Scientist: A lysine stands out on this target. It lies on a helix, and two aspartates of the binder reach it in the starting model. The target is an ankyrin repeat domain-containing protein from Thiolapillus sp., and the binder is a nanobody, a single antibody domain that binds through three loops, CDR1 to CDR3. Here are both chains, numbered sequentially from the first residue shown.

Target: MNDLKKLFEQAVEGNLPPDFDQWGLKDDWGSSVAHVAAKHGHLPPEFDQWGIMNDEGWTVAHSAAFHGHLPPDFDRWDLKDIAEWSVRDIYDLWKKNADKMKGE
Starting binder: QVQLVESGGGLVQVGGSLRLSCVVSGSIFSDYDAGWYRQAPGKRREMVADITDQGVELYAGSVKGRFTISRDNAKKTSYLQMNNVKPEDTGVYYCRLWDFAIYWGQGTQVTVSS

Structure prediction before any mutation:
């Protein structure tokens, strides 16, 4: 029961086991281990399951984009969330905010 | 324990303004995304606005340009400024925090009258 909570804590901290592969495991609110890891920038370099959707209709890629953690070679820009926002749309929001912070 | 308490709801005239606040008790806030969602009678709960811990803002198309989300990490508070309100903005507004867990407030009623 609390093993899932431990995995999510590890996703937050970047301490998931090296060969972890249960990226689609969800908490009670429908957020996956992958979404949490993406939010915190802790997805491994070869992660490729960008299309996993949480219960709010976002892909893992949307979560990474919103928090500024897309890898430099990311190429799934056309993935859409339930509201038809692309990953590129979300990245542009993040980038606009990041550029504003640099100009201040 | 973590509790989210919304305030600021009530009756507002079409075209008017209202400011919702969500105060978070407990030890969390700064690393969490904060959001506002709403639910009209007979409809599903929908996103209104989200803001990351770094200040990236996302809005539903129906409120963009009229509503503004903000946060004050020192006060553990998120805000939704509702301007130029319309009848379709009527509903129960819920604040949300998200990281590895999701926390919801109890909801505050907003009623837009002509």
């Amino acid at each position: 029961m609390n093993d899932l909570k431990k995995l999510f804590e590890q996703a937050v901290e970047g301490n998931l086991p090296p060969d972890f592969d249960q990226w689609g495991l969800k908490d009670d609110w429908g957020s996956s281990v992958a979404h949490v890891a993406a939010k915190h920038g802790h997805l491994p370099p070869e992660f490729d399951q960008w299309g996993i959707m949480n219960d709010e209709g976002w892909t893992v890629a949307h979560s990474a984009a919103f928090h500024g953690h897309l890898p430099p070679d990311f190429d799934r820009w056309d993935l859409k969330d339930i509201a038809e926002w692309s990953v590129r749309d979300i990245y542009d929001l993040w980038k606009k905010n990041a550029d504003k912070m640099k100009g201040e | 324990q973590v509790q989210l308490v919304e305030s600021g709801g009530g009756l507002v005239q079409v075209g008017g303004s209202l400011r919702l606040s969500c105060v978070v008790s407990g030890s969390i806030f700064s690393d969490y995304d904060a959001g506002w969602y709403r639910q009209a009678p007979g409809k599903r709960r929908e996103m209104v606005a989200d803001i990351t811990d770094q200040g990236v803002e996302l809005y539903a198309g129906s409120v963009k340009g009229r509503f503004t989300i903000s946060r004050d990490n020192a006060k553990k508070t998120s805000y939704l400024q509702m301007n130029n309100v319309k009848p379709e903005d009527t509903g129960v507004y819920y604040c949300r925090l998200w990281d590895f867990a999701i926390y919801w407030g109890q909801g505050t009623q907003v009623t837009v009258s002509s």

What holds them together?

Colleague: That lysine is the target's Lys39. The binder's Asp33 in CDR1 and Asp99 in CDR3 both form salt bridges with it. In CDR2, the binder's Thr52, Val56 and Leu58 cover a greasy patch that includes the target's Phe66, Leu93 and Trp94. In CDR3, the binder's Arg96 pairs with the target's Glu56, Phe100 rests on Phe8 and Val12, and Ile102 sits against Trp29. Remember that the structures are predicted and the binding calls are computed from their interfaces; nothing here is measured.

Scientist: Start with CDR2. Would p.Val56Tyr tighten or loosen the grip on the target?

Colleague: Loosen it, by a large margin in the predictions, so the starting design remains the running best. Val56 nestles against the target's Phe66, Leu93, Trp94 and Asn97. With tyrosine there, the model finds no docking it can trust, so there are no new contacts to read. Tyrosine is much larger than valine, and probably too big for this spot.

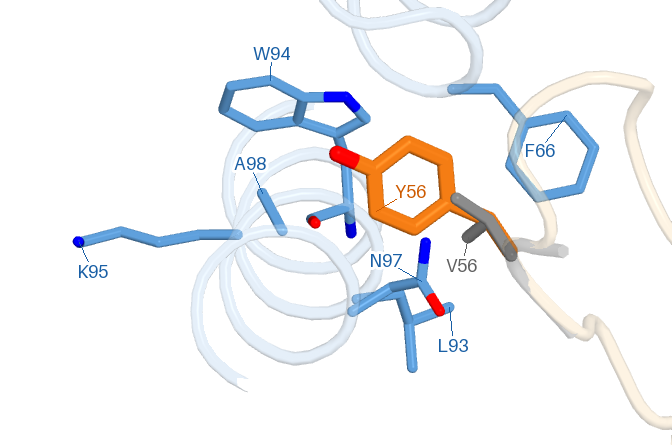
p.Val56Tyr laid onto the earlier design's pose, near the target's Phe66, Leu93, Trp94 and Asn97, with the old side chain gray, the new one orange and the target's residues blue. The close-ups each come from a single predicted structure, whose polar contacts are dashed; the text follows the consensus of the predictions, so the two can differ.

Scientist: Now CDR3. Does p.Trp98Lys reduce how well the binder holds onto the target?

Colleague: No, the predicted hold becomes firmer, and this mutant is the new running best. Trp98 lies against the target's Ser31 and Lys39 and hydrogen-bonds to Ser31. Lys98 gives that up for a salt bridge with the target's Glu56, while the backbone at 98 keeps its hydrogen bond to Lys39. The likely gain is one of charge: a positive side chain suits a glutamate better than an indole does.

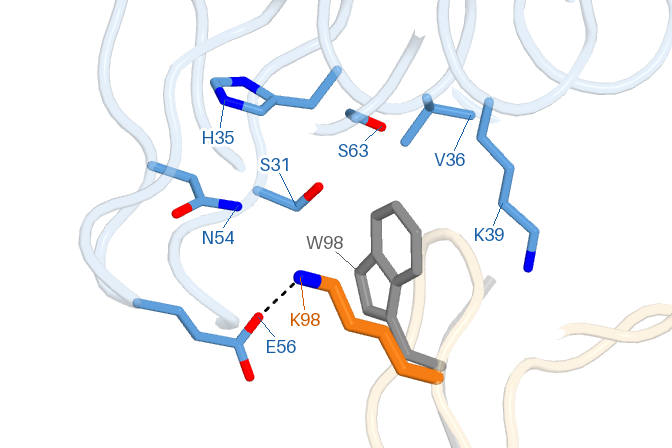
p.Trp98Lys, with the target's Ser31, Lys39 and Glu56 among the residues drawn.

Scientist: With Lys98 in place, tell me whether p.Leu58Val, in CDR2, affects how the binder binds the target.

Colleague: It seems to: predicted binding weakens greatly, and the substitution is dropped. Leu58 touches the target's Trp58, Phe66, Trp85 and Leu93, a strongly hydrophobic group. The valine mutant has no docked arrangement the model is sure of. Valine is just as greasy but shorter, so lost reach is a reasonable guess.

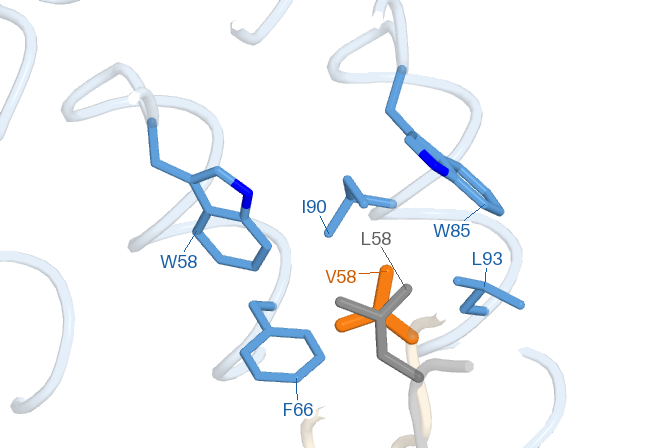
p.Leu58Val, with the target's Trp58, Phe66, Trp85, Ile90 and Leu93 drawn.

Scientist: Is the p.Phe100Arg variant, in CDR3, predicted to bind the target more strongly?

Colleague: Yes, it appears to bind more strongly, and it becomes the running best, now carrying Lys98 and Arg100. The contacts don't explain why. Phe100 rests on the target's Phe8, Val12 and Val36, whereas Arg100 keeps only Val12. On contacts alone this looks like a loss, so the cause stays open.

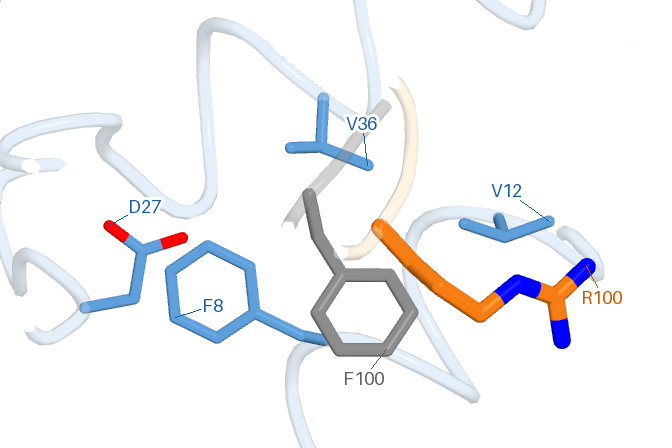
p.Phe100Arg, with the target's Phe8, Val12, Asp27 and Val36 drawn.

Scientist: Back to CDR2. Would you expect p.Asp50Phe to help this binder engage the target?

Colleague: No, it should hinder engagement, so the running best stands. Asp50 lies against the target's Phe66. Phe50 keeps that contact and adds the target's Trp58, yet the binder's Ala101 loses its place against Trp29. A bulky ring here may gain locally while disturbing the fit of CDR3.

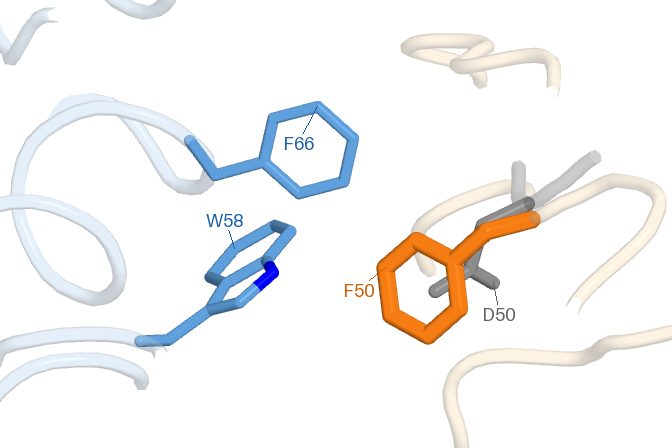
p.Asp50Phe, with the target's Trp58 and Phe66 drawn.

Scientist: Next, a pair across two loops. Is the p.Glu57Asp + p.Asp99Ser variant an improvement over the running best for binding the target?

Colleague: No, it's a large step backward in the predictions, and neither substitution is kept. Glu57, in CDR2, only grazes the target's Leu93. Asp99, in CDR3, has a salt bridge with Lys39 and a hydrogen bond to His40. The mutant has no reliable docked pose. Serine carries no charge to pair with Lys39, which may matter more, but the two changes came together and can't be separated.

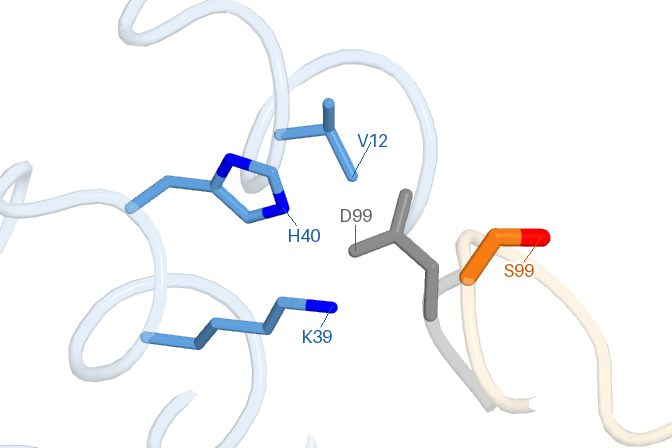
p.Asp99Ser laid onto the earlier design's pose, with the target's Val12, Lys39 and His40 drawn.

Scientist: The running best now has Lys98 and Arg100, so p.Val56Tyr is worth asking about again. On this background, would it tighten or loosen the grip on the target?

Colleague: Loosen it, again by a wide predicted margin, and Val56 stays. The valine still touches the target's Phe66, Leu93, Trp94 and Asn97, and the tyrosine mutant still has no trustworthy pose. The two CDR3 substitutions don't make room for it, which again fits a limit on size.

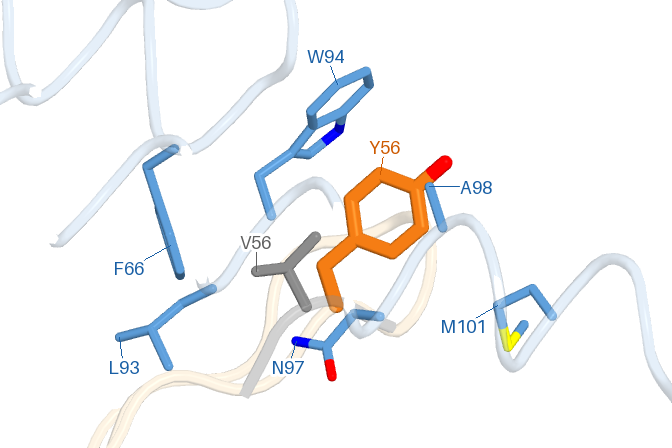
p.Val56Tyr in the updated background, with the target's Phe66, Leu93, Trp94 and Asn97 among the residues drawn.

Scientist: Another pair, one in CDR2 and one in CDR3. Does p.Glu57Met + p.Ile102Thr reduce how well the binder holds onto the target?

Colleague: No, the predicted hold becomes firmer, and both substitutions are carried forward. Met57 grazes the target's Leu93 just as Glu57 does, and Thr102 stays against Trp29 as Ile102 does. The visible difference is elsewhere: the binder's Arg100 now lies against the target's Glu9, an oppositely charged partner. That may contribute, but nothing here says which substitution deserves credit.

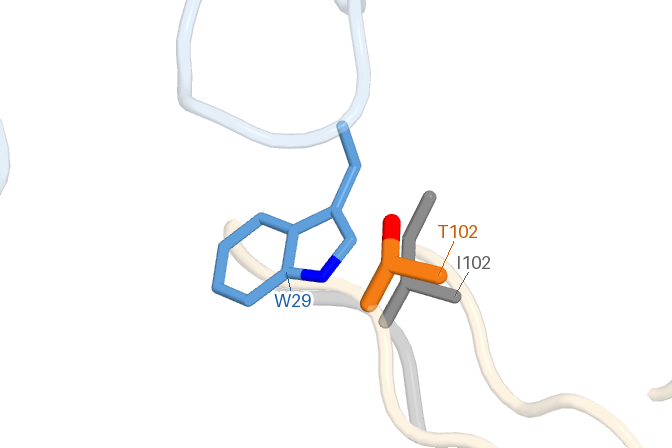
p.Ile102Thr, with the target's Trp29 drawn.

Scientist: Then take position 57 alone. Tell me whether p.Met57Ser affects how the binder binds the target.

Colleague: It doesn't appear to: the prediction is about level, and the running best keeps Met57. Methionine makes only marginal contact with the target's Leu93, and serine does the same with Leu93 and Phe66. A side chain this close to the edge probably has little to gain or lose.

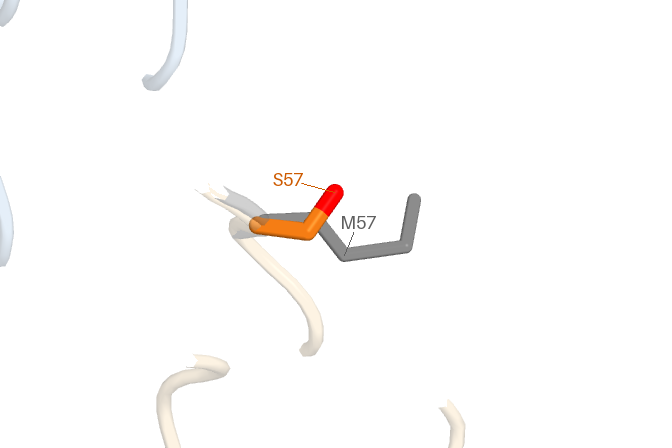
p.Met57Ser, with no target residue close enough to be drawn.

Scientist: Two neighbors in CDR3 now. Is the p.Lys98Leu + p.Asp99His variant predicted to bind the target more strongly?

Colleague: No, it appears to bind far more weakly, and the running best is unchanged. Lys98 loses its salt bridge with the target's Glu56 and its backbone hydrogen bond to Lys39; Leu98 merely rests on Lys39. Asp99 loses its salt bridge with Lys39, and His99 touches Val12 and His40 instead. The binder's Arg100 also loses a salt bridge with Glu9. Lost charge pairing is the likely theme, though the blame can't be divided.

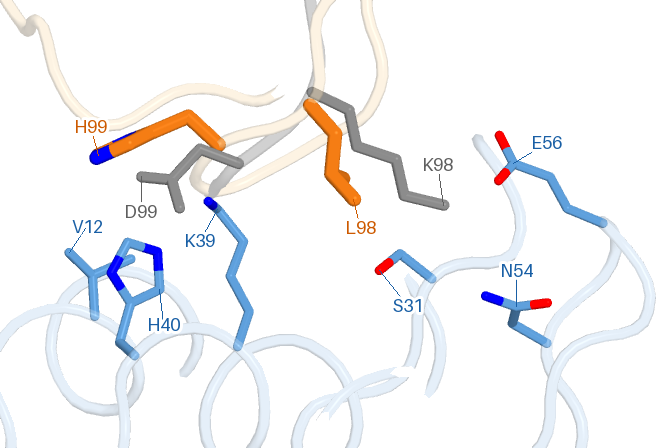
p.Lys98Leu + p.Asp99His, with the target's Val12, Lys39, His40 and Glu56 among the residues drawn.

Scientist: Would you expect p.Asp33Gly + p.Thr52Asn, in CDR1 and CDR2, to help this binder engage the target?

Colleague: No, it should hinder engagement, so both are left out. Asp33 has a salt bridge with the target's Lys39 and a hydrogen bond to His67; Gly33 has no steady contact. Asn52 keeps Thr52's packing on Phe66 and His67 and adds a hydrogen bond to the backbone of Phe66. The binder's Gln54 gains hydrogen bonds too, but Asp31 and Lys98 lose their backbone ones to Lys39. New polar contacts apparently don't repay the lost charge, though the pair was only seen together.

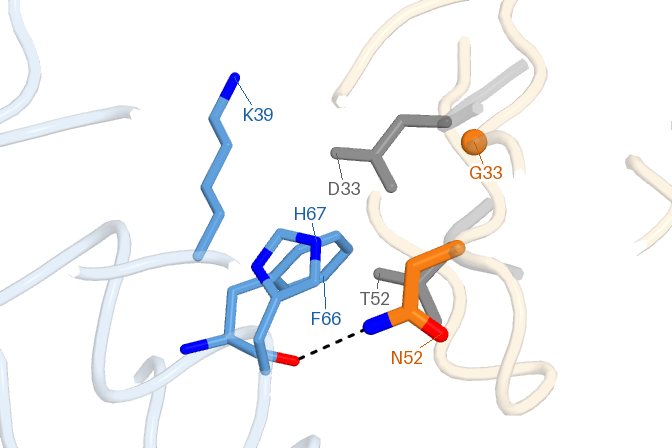
p.Asp33Gly + p.Thr52Asn, with the target's Lys39, Phe66 and His67 drawn.

Scientist: Staying in CDR1, is the p.Tyr32Arg variant an improvement over the running best for binding the target?

Colleague: No, it's a big step backward by prediction, and Tyr32 remains. Tyr32 only skims the target's Lys39, and Arg32 has no lasting contact. The binder's Asp31 loses its backbone hydrogen bond to Lys39, and Arg100 its salt bridge with Glu9. An arginine near a lysine probably brings repulsion between like charges.

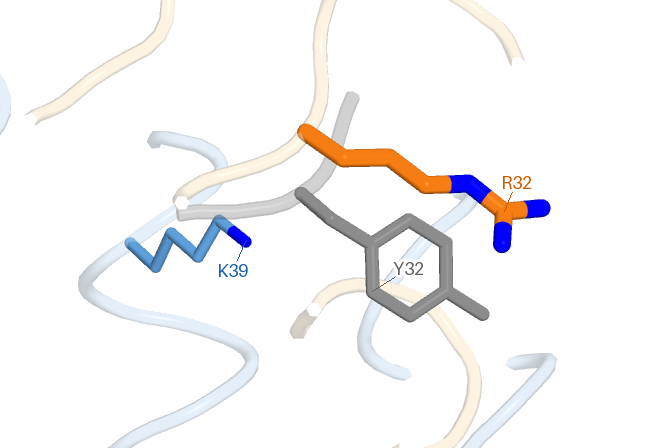
p.Tyr32Arg, with the target's Lys39 drawn.

Scientist: Would p.Leu58Gln + p.Lys98Arg tighten or loosen the grip on the target?

Colleague: Loosen it, in the predictions, so neither is adopted. Gln58 still touches the target's Trp58, Phe66 and Leu93 but loses Trp85. Arg98 keeps the salt bridge with Glu56 and the backbone hydrogen bond to Lys39, and adds a hydrogen bond to the backbone of Trp29. The binder's Arg100 no longer lies against Glu9. A polar amide among aromatic residues is a plausible cost, but this pair doesn't isolate it.

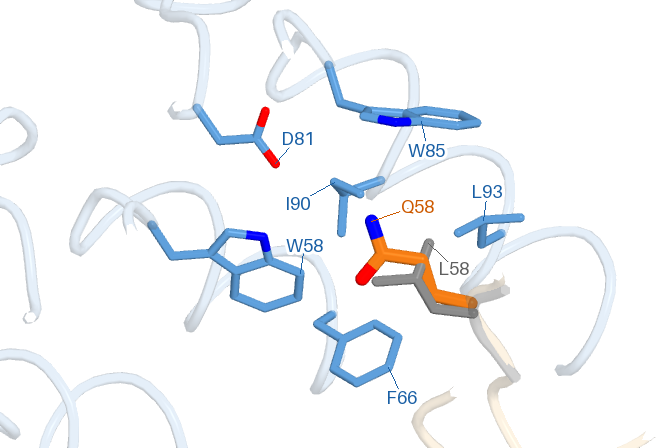
p.Leu58Gln, with the target's Trp58, Phe66, Trp85 and Leu93 among the residues drawn.

Scientist: Does p.Leu58Met, by itself, reduce how well the binder holds onto the target?

Colleague: No, the predicted hold is essentially unaffected, and the running best keeps Leu58. Met58 stays on the target's Trp58, Phe66 and Leu93, swapping Trp85 for Ile90. Methionine is hydrophobic and long enough to cover much the same surface, which probably explains the tie.

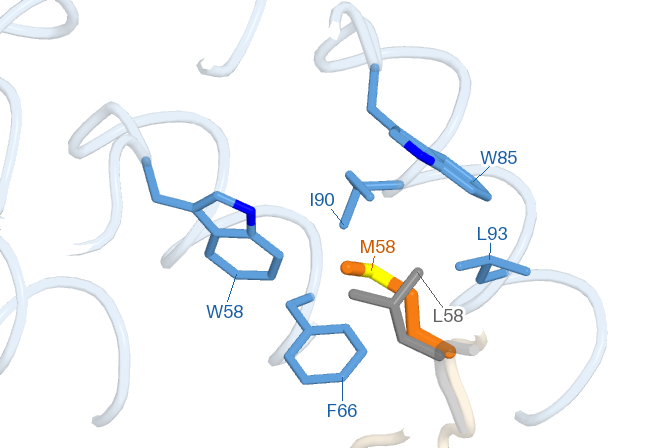
p.Leu58Met, with the target's Trp58, Phe66, Trp85, Ile90 and Leu93 drawn.

Scientist: Position 56 once more, with a different side chain. Tell me whether p.Val56Lys affects how the binder binds the target.

Colleague: It seems to: predicted binding weakens severely, and Val56 stays. The valine's contacts with the target's Phe66, Leu93, Trp94 and Asn97 have no dependable replacement, because the docking itself becomes uncertain. Lysine is long as well as charged, so it shares tyrosine's excess size and adds a charge that a greasy patch is unlikely to welcome.

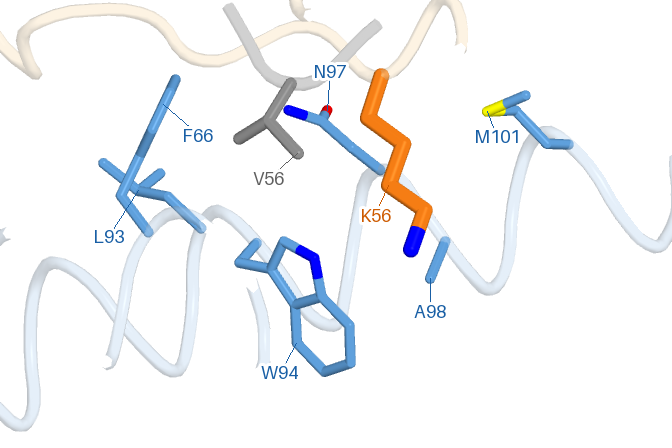
p.Val56Lys, with the target's Phe66, Leu93, Trp94 and Asn97 among the residues drawn.

Scientist: Now both aspartates that reach Lys39. Is the p.Asp33Leu + p.Asp99Tyr variant predicted to bind the target more strongly?

Colleague: No, it appears to bind far more weakly, and both aspartates are retained. Together they give the target's Lys39 two salt bridges, with hydrogen bonds to His67 from Asp33 and to His40 from Asp99. With leucine and tyrosine, no convincing pose emerges. Removing both negative charges facing a lysine is the probable trouble, but how much each matters is unknown.

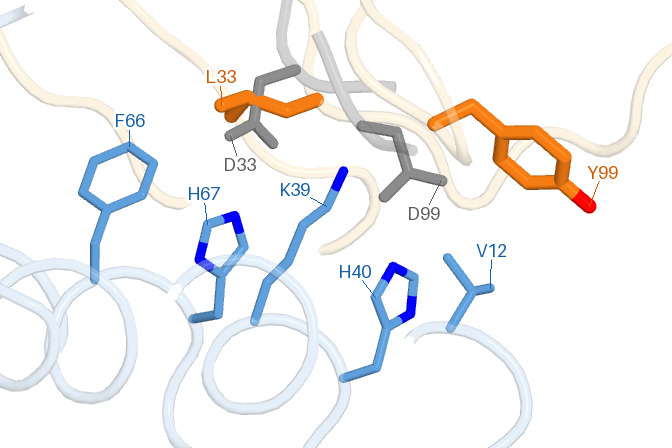
p.Asp33Leu + p.Asp99Tyr, with the target's Val12, Lys39, His40, Phe66 and His67 drawn.

Scientist: Would you expect p.Asp99Asn + p.Arg100Tyr to help this binder engage the target?

Colleague: No, it should hinder engagement badly, so the running best holds. Asn99 keeps the hydrogen bond to the target's His40 but loses the salt bridge with Lys39. Tyr100 gives up the salt bridge with Glu9 and gains packing on Phe8, Val12, Trp29 and Val36. So extra aromatic contact doesn't rescue the mutant; two lost charge pairs may outweigh it, with the shares unresolved.

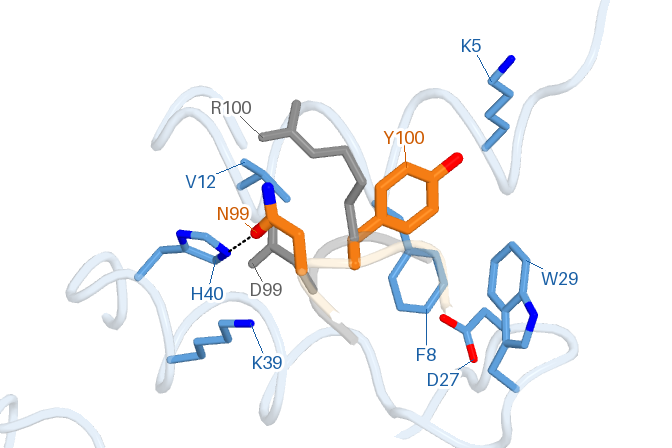
p.Asp99Asn + p.Arg100Tyr, with the target's Phe8, Val12, Trp29, Lys39 and His40 among the residues drawn.

Scientist: What if the charge at 99 is kept? Is the p.Asp99Glu variant an improvement over the running best for binding the target?

Colleague: No, it's a large step backward in the predictions, and Asp99 stays. The listed contacts don't show why: Glu99 has the same salt bridge with the target's Lys39 and the same hydrogen bond to His40. Glutamate is longer than aspartate, so a tight fit is a possible reason, but only a guess.

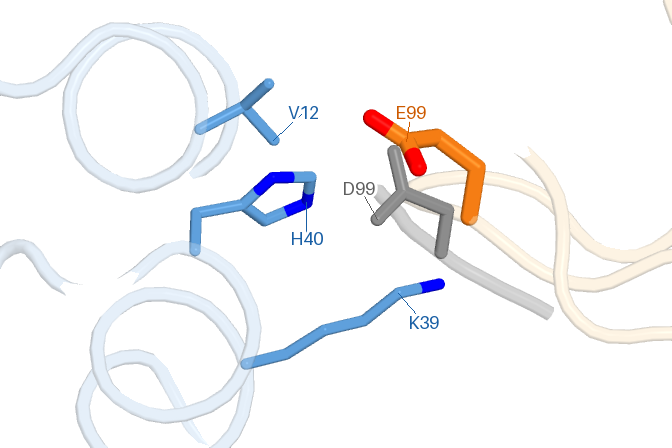
p.Asp99Glu, with the target's Val12, Lys39 and His40 drawn.

Scientist: So which design stands at the end, and how does it compare with the start?

Colleague: The one carrying p.Glu57Met + p.Trp98Lys + p.Phe100Arg + p.Ile102Thr. It is predicted to bind far better than the starting design, with a confidently modelled interface.

Final binder: QVQLVESGGGLVQVGGSLRLSCVVSGSIFSDYDAGWYRQAPGKRREMVADITDQGVMLYAGSVKGRFTISRDNAKKTSYLQMNNVKPEDTGVYYCRLKDRATYWGQGTQVTVSS

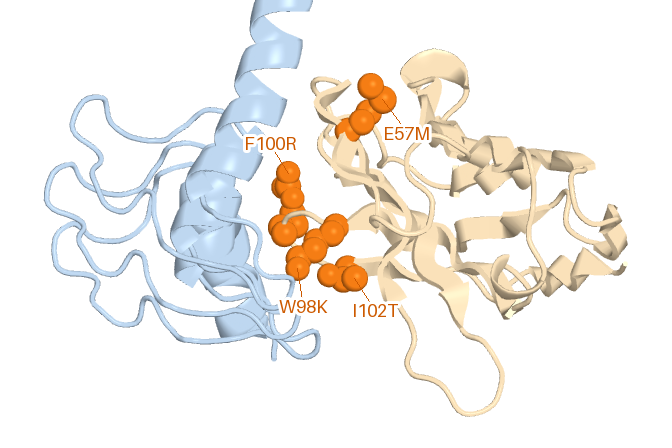
The whole final complex, with the target pale blue, the binder pale orange and the side chains that differ from the start shown as orange spheres.

Scientist: What does this target want from a binder, then?

Colleague: The predictions favor negative charge facing the target's Lys39. At 99 that means aspartate specifically: even glutamate, tried alone, falls far behind. Asp33 looks valuable too, but it was only changed alongside other residues. Nearby, avoid adding positive charge at 32.

Against the patch around the target's Phe66 and Leu93, they favor a small hydrophobic residue at 56, where tyrosine and lysine both fail, and a longer one at 58, where leucine and methionine are level and valine falls short. Glutamine at 58 is doubtful, having been seen only with another change. At 50, avoid a bulky phenylalanine.

In CDR3, they favor lysine at 98, near the target's Glu56, over tryptophan, and arginine at 100 over phenylalanine. Arg100 ends up paired with Glu9, though that pairing wasn't there when it first came out ahead. Threonine at 102 is acceptable against Trp29, but its own contribution is unproven. Position 57 makes so little contact that methionine and serine come out level. The broad lesson is to match charges around the rim, fill the greasy patch without overfilling it, and not to assume that more contacts mean a better predicted binder.